Target, an O-fucosyltransferase family protein: MIKTVMRHSGILYGLNSCIAPNINLLREEGVPESHIVQFVEYYPRSLKASPERFKETVEEVKKLEFNPLKKRFVVAIHVKRCISGSTWERKEGIYRRWGWTDDDFQAAFRLHPFCMSMADSKIEAVMEFLVNKLGFESAVIAQHPVLLTLSLEKRIIPRGSVVLALLSKGLVENLNLSPIFKTVEKVFLDKFVYCHEKKEADELLKLYQAKLALAG

Starting minibinder, 63 residues: SARARFLARLKGLLSDEDYEQVESIVKGNENDPDLDDQIAAVESGSDEDAKRLAAKILAMVGQ

In silico complex, binder last:
Amino acid sequence: MIKTVMRHSGILYGLNSCIAPNINLLREEGVPESHIVQFVEYYPRSLKASPERFKETVEEVKKLEFNPLKKRFVVAIHVKRCISGSTWERKEGIYRRWGWTDDDFQAAFRLHPFCMSMADSKIEAVMEFLVNKLGFESAVIAQHPVLLTLSLEKRIIPRGSVVLALLSKGLVENLNLSPIFKTVEKVFLDKFVYCHEKKEADELLKLYQAKLALAG
Amino acid sequence: SARARFLARLKGLLSDEDYEQVESIVKGNENDPDLDDQIAAVESGSDEDAKRLAAKILAMVGQ
């Protein structure tokens, strides 16, 4: 692990004048050494920022109330370093058009910082399906931002299409995002497909499989 | 693209569930030059190097 990071990044511990101060800042903030090692391994470019710019990013993440003891603290720093202020504002604008308040946005970023790294078209497509086809409120989606990183073609659309069929037939009343999208396939099928009468279950399974086949 | 070649290489090396998640992150994540550097670095490496990078991607996205 350490050798691979040292070879591929072209950066050795202590050789770059920006890296050592930035690592020391993370230590001063209480970030566990194991998370610092992972940060060096996965996100070495984020450590190359000037100490002033890196400190600004760390202060922004602290203002958003991330816990320094959690891995998400360093992930949030990385995401903030990856995207420009104008790109951040553009992503914010997309989510706000879908109805997220500032509180929704902050909650989503705290739960899953990579929601800000997804392509605009991916964000739009996932939100369009969940909100306009399935009828979820956008504020509820802000509490499950991992959905924005799931496969649209292989997860969101196939499972969502089964749920849409169930809704149209009056076979479900209350939908929760987690049982639909965050479970392994067997659990999803048992709960939403195989629990129905055989004729209905066969139709739902064919729908599911057809949507998966379109994904390739 | 290097991302497309990386994903094509991983097809068949991972469980379907792991591949689905890696594919979604790699295709959807437009703003991560560290990811692109790592994908480029494993292009000339072994299948085990590619699988190791996939595991890192899953670990950092997972909670």

The site on the target includes E41 to R45, H78, the stretch from F114 to K122, and T149 to R155. All structures and outcomes here are computed predictions, untested by experiment. Each variant is compared with the reference, the best design so far.

## Variant 1: E17K+E20W

Q: In binder helix 2, E17 touches target V184, while E20 lies against target S151 and K154 and forms a salt bridge with R155. How is binding affected by E17K+E20W?

A: Very negatively, by prediction, and no reliable bound arrangement emerges. Removing acids beside a basic patch is a plausible cause, though neither substitution is isolated.

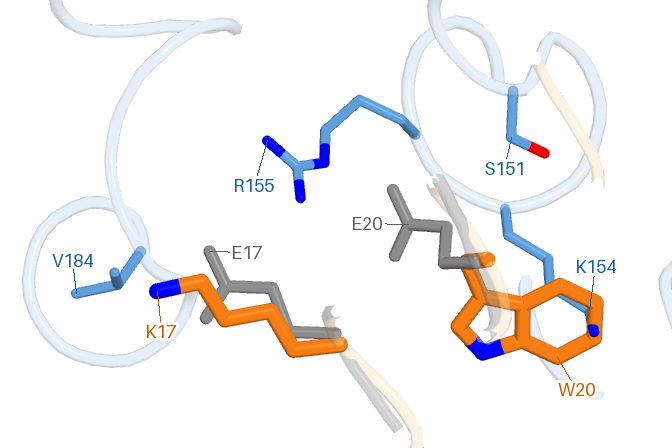
E17K+E20W overlaid on the reference pose near target S151, K154, R155 and V184, with old side chains gray, new ones orange and target residues blue. These views use one predicted model apiece and draw its polar contacts as dashes; the discussion ignores those that don't recur across predictions.

## Variant 2: E30Q+D34H+K56E

Q: Binder E30 pairs with target R90 and K91, binder D34 nestles among target Y43, R45 and H78, and binder K56 pairs with target E41. If E30Q+D34H+K56E were the only difference, would binding remain the same?

A: No, it is predicted to fall sharply. The binder's placement becomes uncertain, perhaps because several charge pairings go at once.

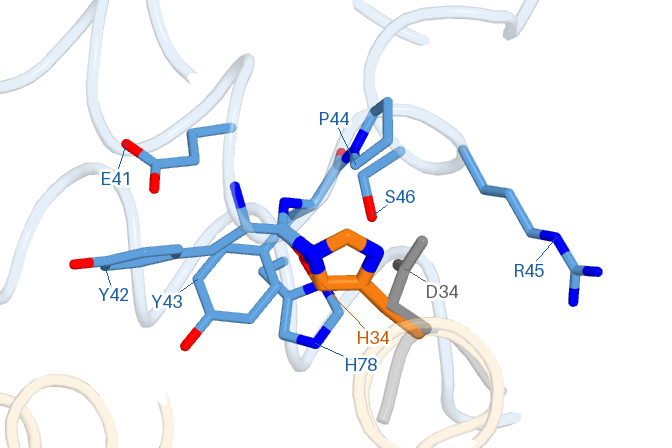
D34H near target Y43, R45 and H78.

## Variant 3: D34V+Q38H

Q: In binder helix 3, D34 and Q38 hydrogen-bond to the target backbone at R45 and Y42, respectively. What is the verdict on D34V+Q38H?

A: Unfavorable: predicted binding is far weaker, with no dependable pose. Valine's side chain cannot hydrogen-bond, which may contribute.

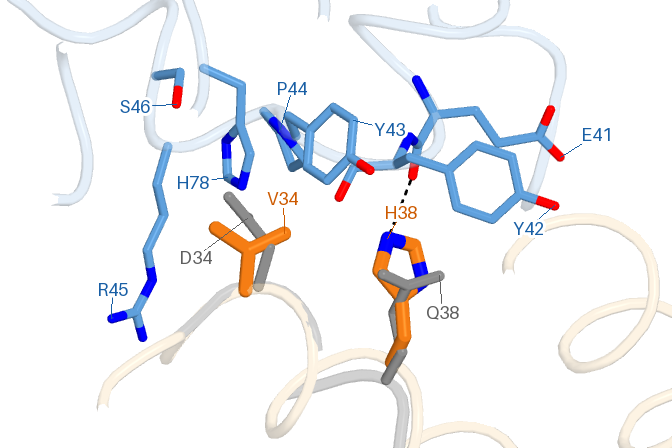
D34V+Q38H near target Y42, Y43, R45 and H78.

## Variant 4: D37W+A41K

Q: Binder D37, also in helix 3, forms a salt bridge with target R45; binder A41 has no lasting contact. Is binding impaired by D37W+A41K?

A: Yes, severely, in the prediction, and no clear complex forms. Losing an acid and adding a base near target R45 probably spoils the charge match.

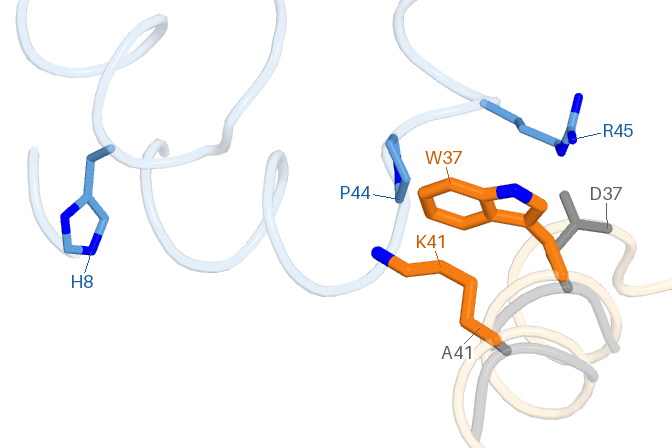
D37W+A41K near target H8, P44 and R45.

## Variant 5: S24Y

Q: Binder S24, in helix 2, hydrogen-bonds to target K122 and the backbone of target T149, L150 and S151. What does S24Y do to the interaction?

A: It greatly loosens the modelled interaction, leaving no trustworthy pose. Tyrosine is probably too large for this snug polar niche.

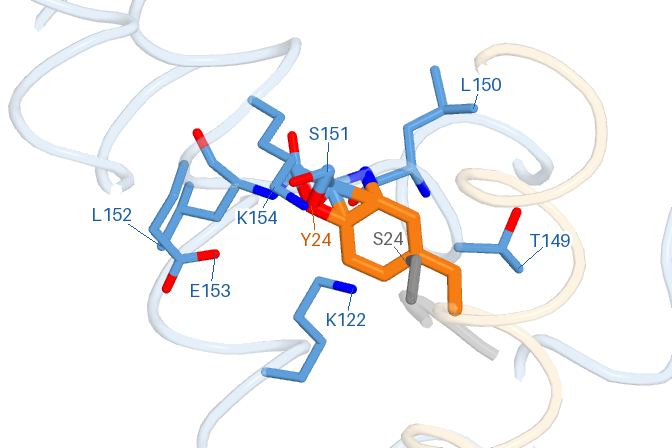
S24Y near target K122, T149, L150 and S151.

## Variant 6: I25L+V42A

Q: Binder I25, in helix 2, rests on target T149; binder V42, in helix 3, has no steady partner. Would I25L+V42A hurt binding?

A: No, it is predicted to help, and this becomes the reference. Binder L25 still touches target T149, while binder Q38 moves its hydrogen bond from the backbone of target Y42 to that of E41. These contacts do not clearly explain the gain.

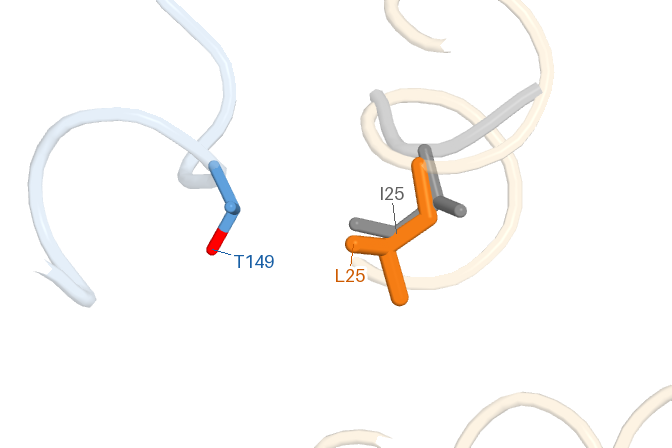
I25L beside target T149.

## Variant 7: E30D+P33I

Q: In this reference, binder loop residue E30 touches target A119, and binder P33, in helix 3, touches target R45. How is binding affected by E30D+P33I?

A: Negatively, as computed. Both contacts persist, and binder D30 even adds a salt bridge to target K91 and a backbone hydrogen bond to target S117. The cost may lie in losing proline's rigidity at the start of the helix.

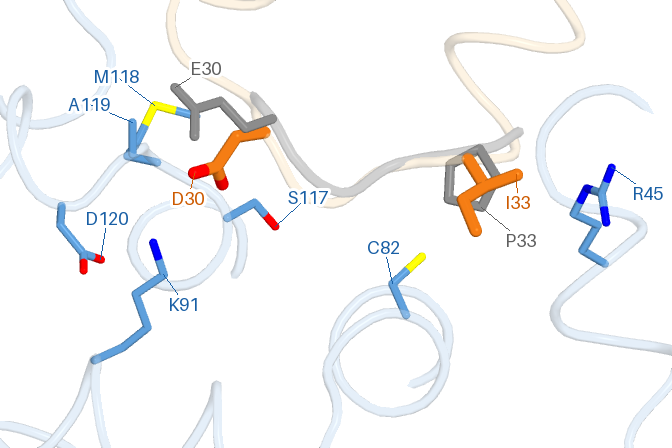
E30D+P33I near target R45, K91, S117 and A119.

## Variant 8: R52F

Q: Binder R52, in helix 4, has no consistent target contact. If R52F were the only difference, would binding remain the same?

A: No, a large decrease is predicted. F52 makes no steady contact either, and binder Q38 regains its hydrogen bond to target Y42. The contacts leave this loss unexplained.

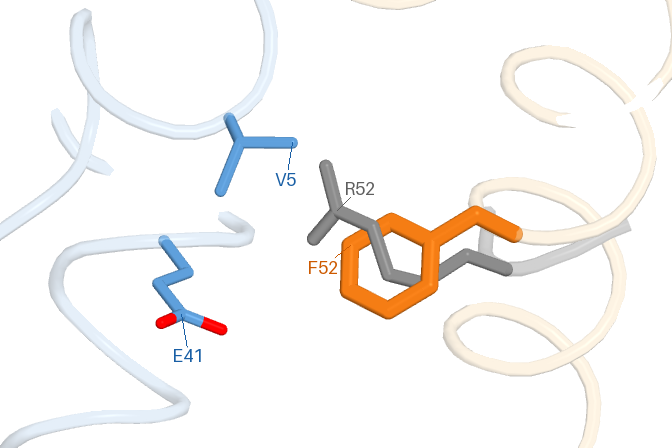
R52F with target V5 and E41.

## Variant 9: Q38Y

Q: Binder Q38 hydrogen-bonds to the backbone of target E41 and leans on target Y42. What is the verdict on Q38Y?

A: Unfavorable: weaker predicted binding. The tyrosine touches both residues but loses the hydrogen bond, suggesting that ring packing is a poor replacement here.

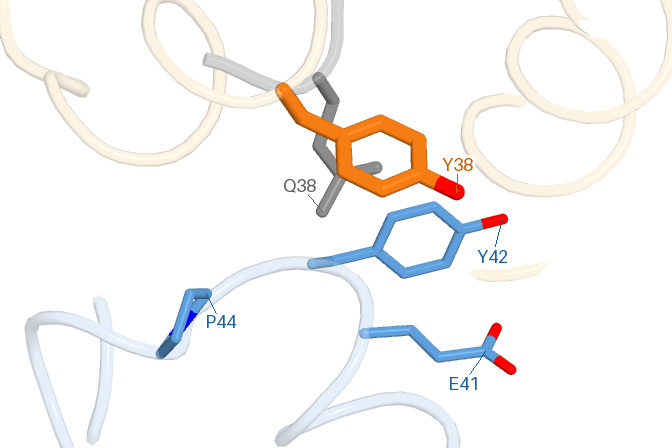
Q38Y near target E41, Y42 and P44.

## Variant 10: G28S+K56E+M60L

Q: Binder G28, ending helix 2, shares a backbone hydrogen bond with target A119. In binder helix 4, K56 pairs with target E41, while M60 touches target Y42, Y43 and K71. Is binding impaired by G28S+K56E+M60L?

A: Yes, predicted binding suffers heavily, and the pose is unresolved. Repulsion between binder E56 and target E41 is plausible, but the other substitutions could also matter.

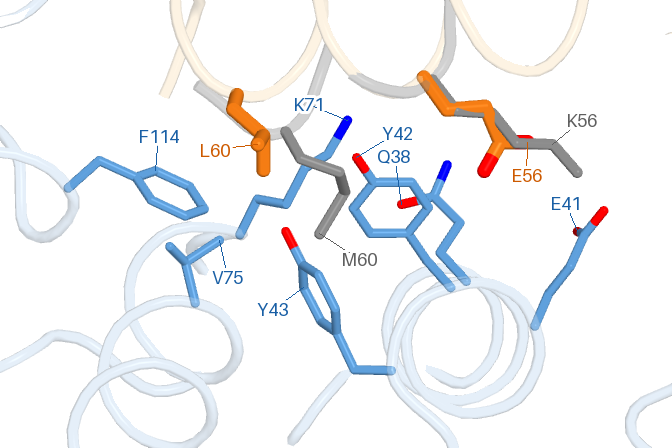
K56E+M60L overlaid on the reference pose near target E41, Y42, Y43 and K71.

## Variant 11: E30Q+D34A+K56M

Q: Binder E30 touches target A119, binder D34 engages target Y43, R45 and H78, and binder K56 meets target E41 and Y42. What does E30Q+D34A+K56M do to the interaction?

A: It is expected to loosen it greatly. Binder Q30 adds a backbone hydrogen bond to target S117, but A34 keeps only target Y43, and M56 only target Y42. Losing the hydrogen bond to target R45 and the salt bridge to target E41 likely outweighs that addition.

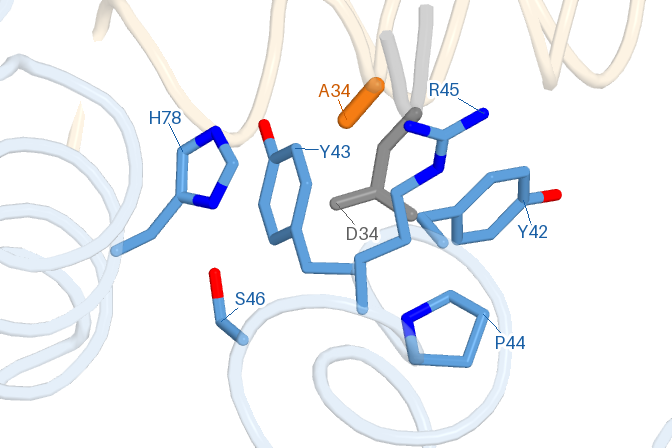
D34A near target Y43, R45 and H78.

## Variant 12: L25I+N29S+V61I

Q: Binder L25 touches target T149, binder loop residue N29 grazes target F114, S117 and M118, and binder V61, in helix 4, meets target H112 and F114. Would L25I+N29S+V61I hurt binding?

A: No, little effect is predicted, and the reference stays. Binder I25 keeps target T149, S29 skims target S117 and M118, and I61 keeps target F114. These conservative substitutions seem tolerated together.

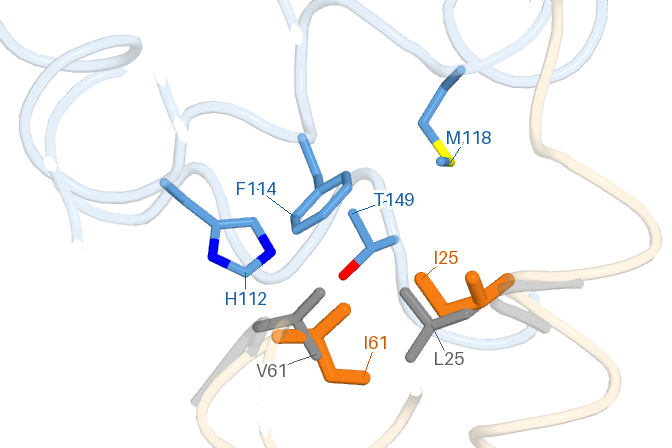
L25I+V61I near target H112, F114, M118 and T149.

## Variant 13: N29V

Q: Binder N29 only brushes target F114, S117 and M118. How is binding affected by N29V?

A: Positively, by prediction, and N29V joins the reference. Its contacts remain light, and binder Q38 again hydrogen-bonds to target Y42. Valine probably suits the nonpolar target F114 and M118 better than an amide does.

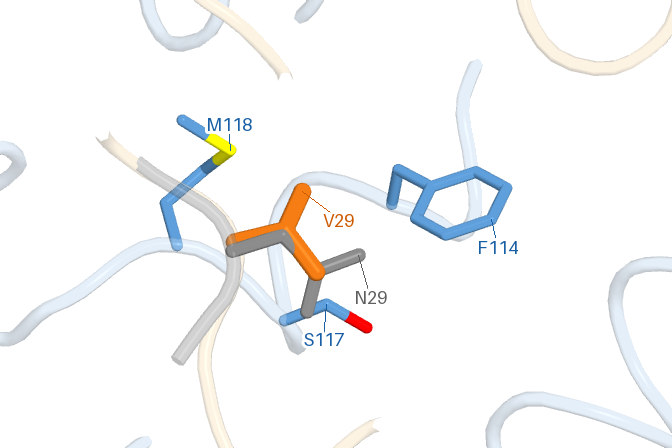
N29V near target F114, S117 and M118.

## Variant 14: D32L+Q38V+V61T

Q: Binder loop residue D32 hydrogen-bonds to target H78, and binder Q38 to target Y42; binder V61 rests on target F114. If D32L+Q38V+V61T were the only difference, would binding remain the same?

A: No, it is predicted to decrease. Binder L32 touches target H78, C82, F114 and S117, but both hydrogen bonds vanish, T61 merely grazes target H112, and binder K56 loses target E41. The added packing apparently cannot repay these losses.

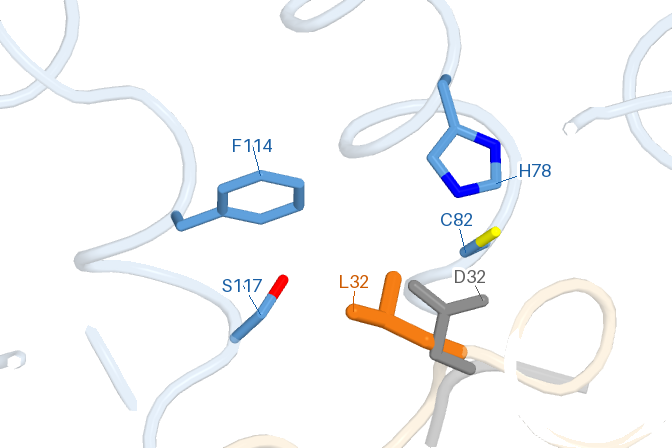
D32L near target H78, C82, F114 and S117.

## Variant 15: L7V+E43D+L53A

Q: Binder L7, E43 and L53, in helices 1, 3 and 4, have no stable target contacts. What is the verdict on L7V+E43D+L53A?

A: Favorable: stronger predicted binding, so all three are kept. None gains a steady contact, but binder V29 settles onto target F114, binder A59 meets target Y42, and the binder backbone at M60 hydrogen-bonds to target Y43. Binder Q38 loses its hydrogen bond, and binder Q63 leaves target K71. Smaller side chains may let the helices seat differently.

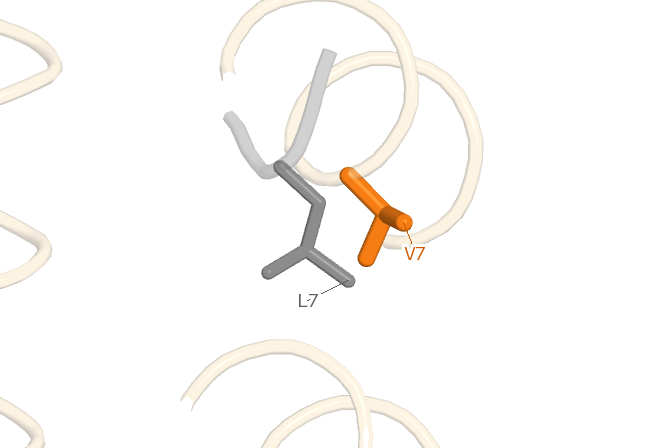
L7V, with no target residue close enough to draw.

## What the target wants

The best design carries L7V+I25L+N29V+V42A+E43D+L53A and is predicted to bind far better than the start: SARARFVARLKGLLSDEDYEQVESLVKGVENDPDLDDQIAAADSGSDEDAKRAAAKILAMVGQ

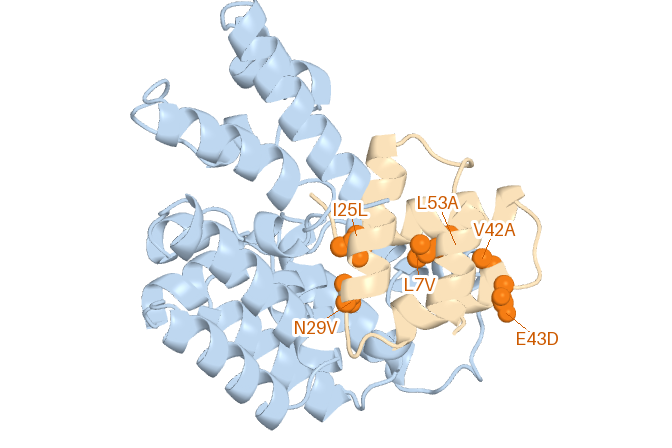
The final complex, with the target pale blue, the binder pale orange and substituted side chains as orange spheres.

The predictions favor a small hydrogen-bonding residue at binder position 24 and a compact nonpolar one at 29. At 38, glutamine does better than tyrosine. Each of these rests on a single substitution.

Contacts and combined substitutions also favor binder acids facing target bases: E17 and E20 with R155, E23 with K154, E30 with K91, and D37 with R45. Binder K56 supplies the reverse pairing with target E41. Binder D32 and D34 hydrogen-bond to target H78 and the R45 backbone, while nonpolar binder L25, M60 and V61 cover target T149, Y42, Y43 and F114.

The predictions argue against bulk at binder position 24, reversing interface charges, and trading hydrogen bonds for packing. Binder positions without steady target contacts deserve care too: R52F is costly, whereas shortening 7, 43 and 53 together helps.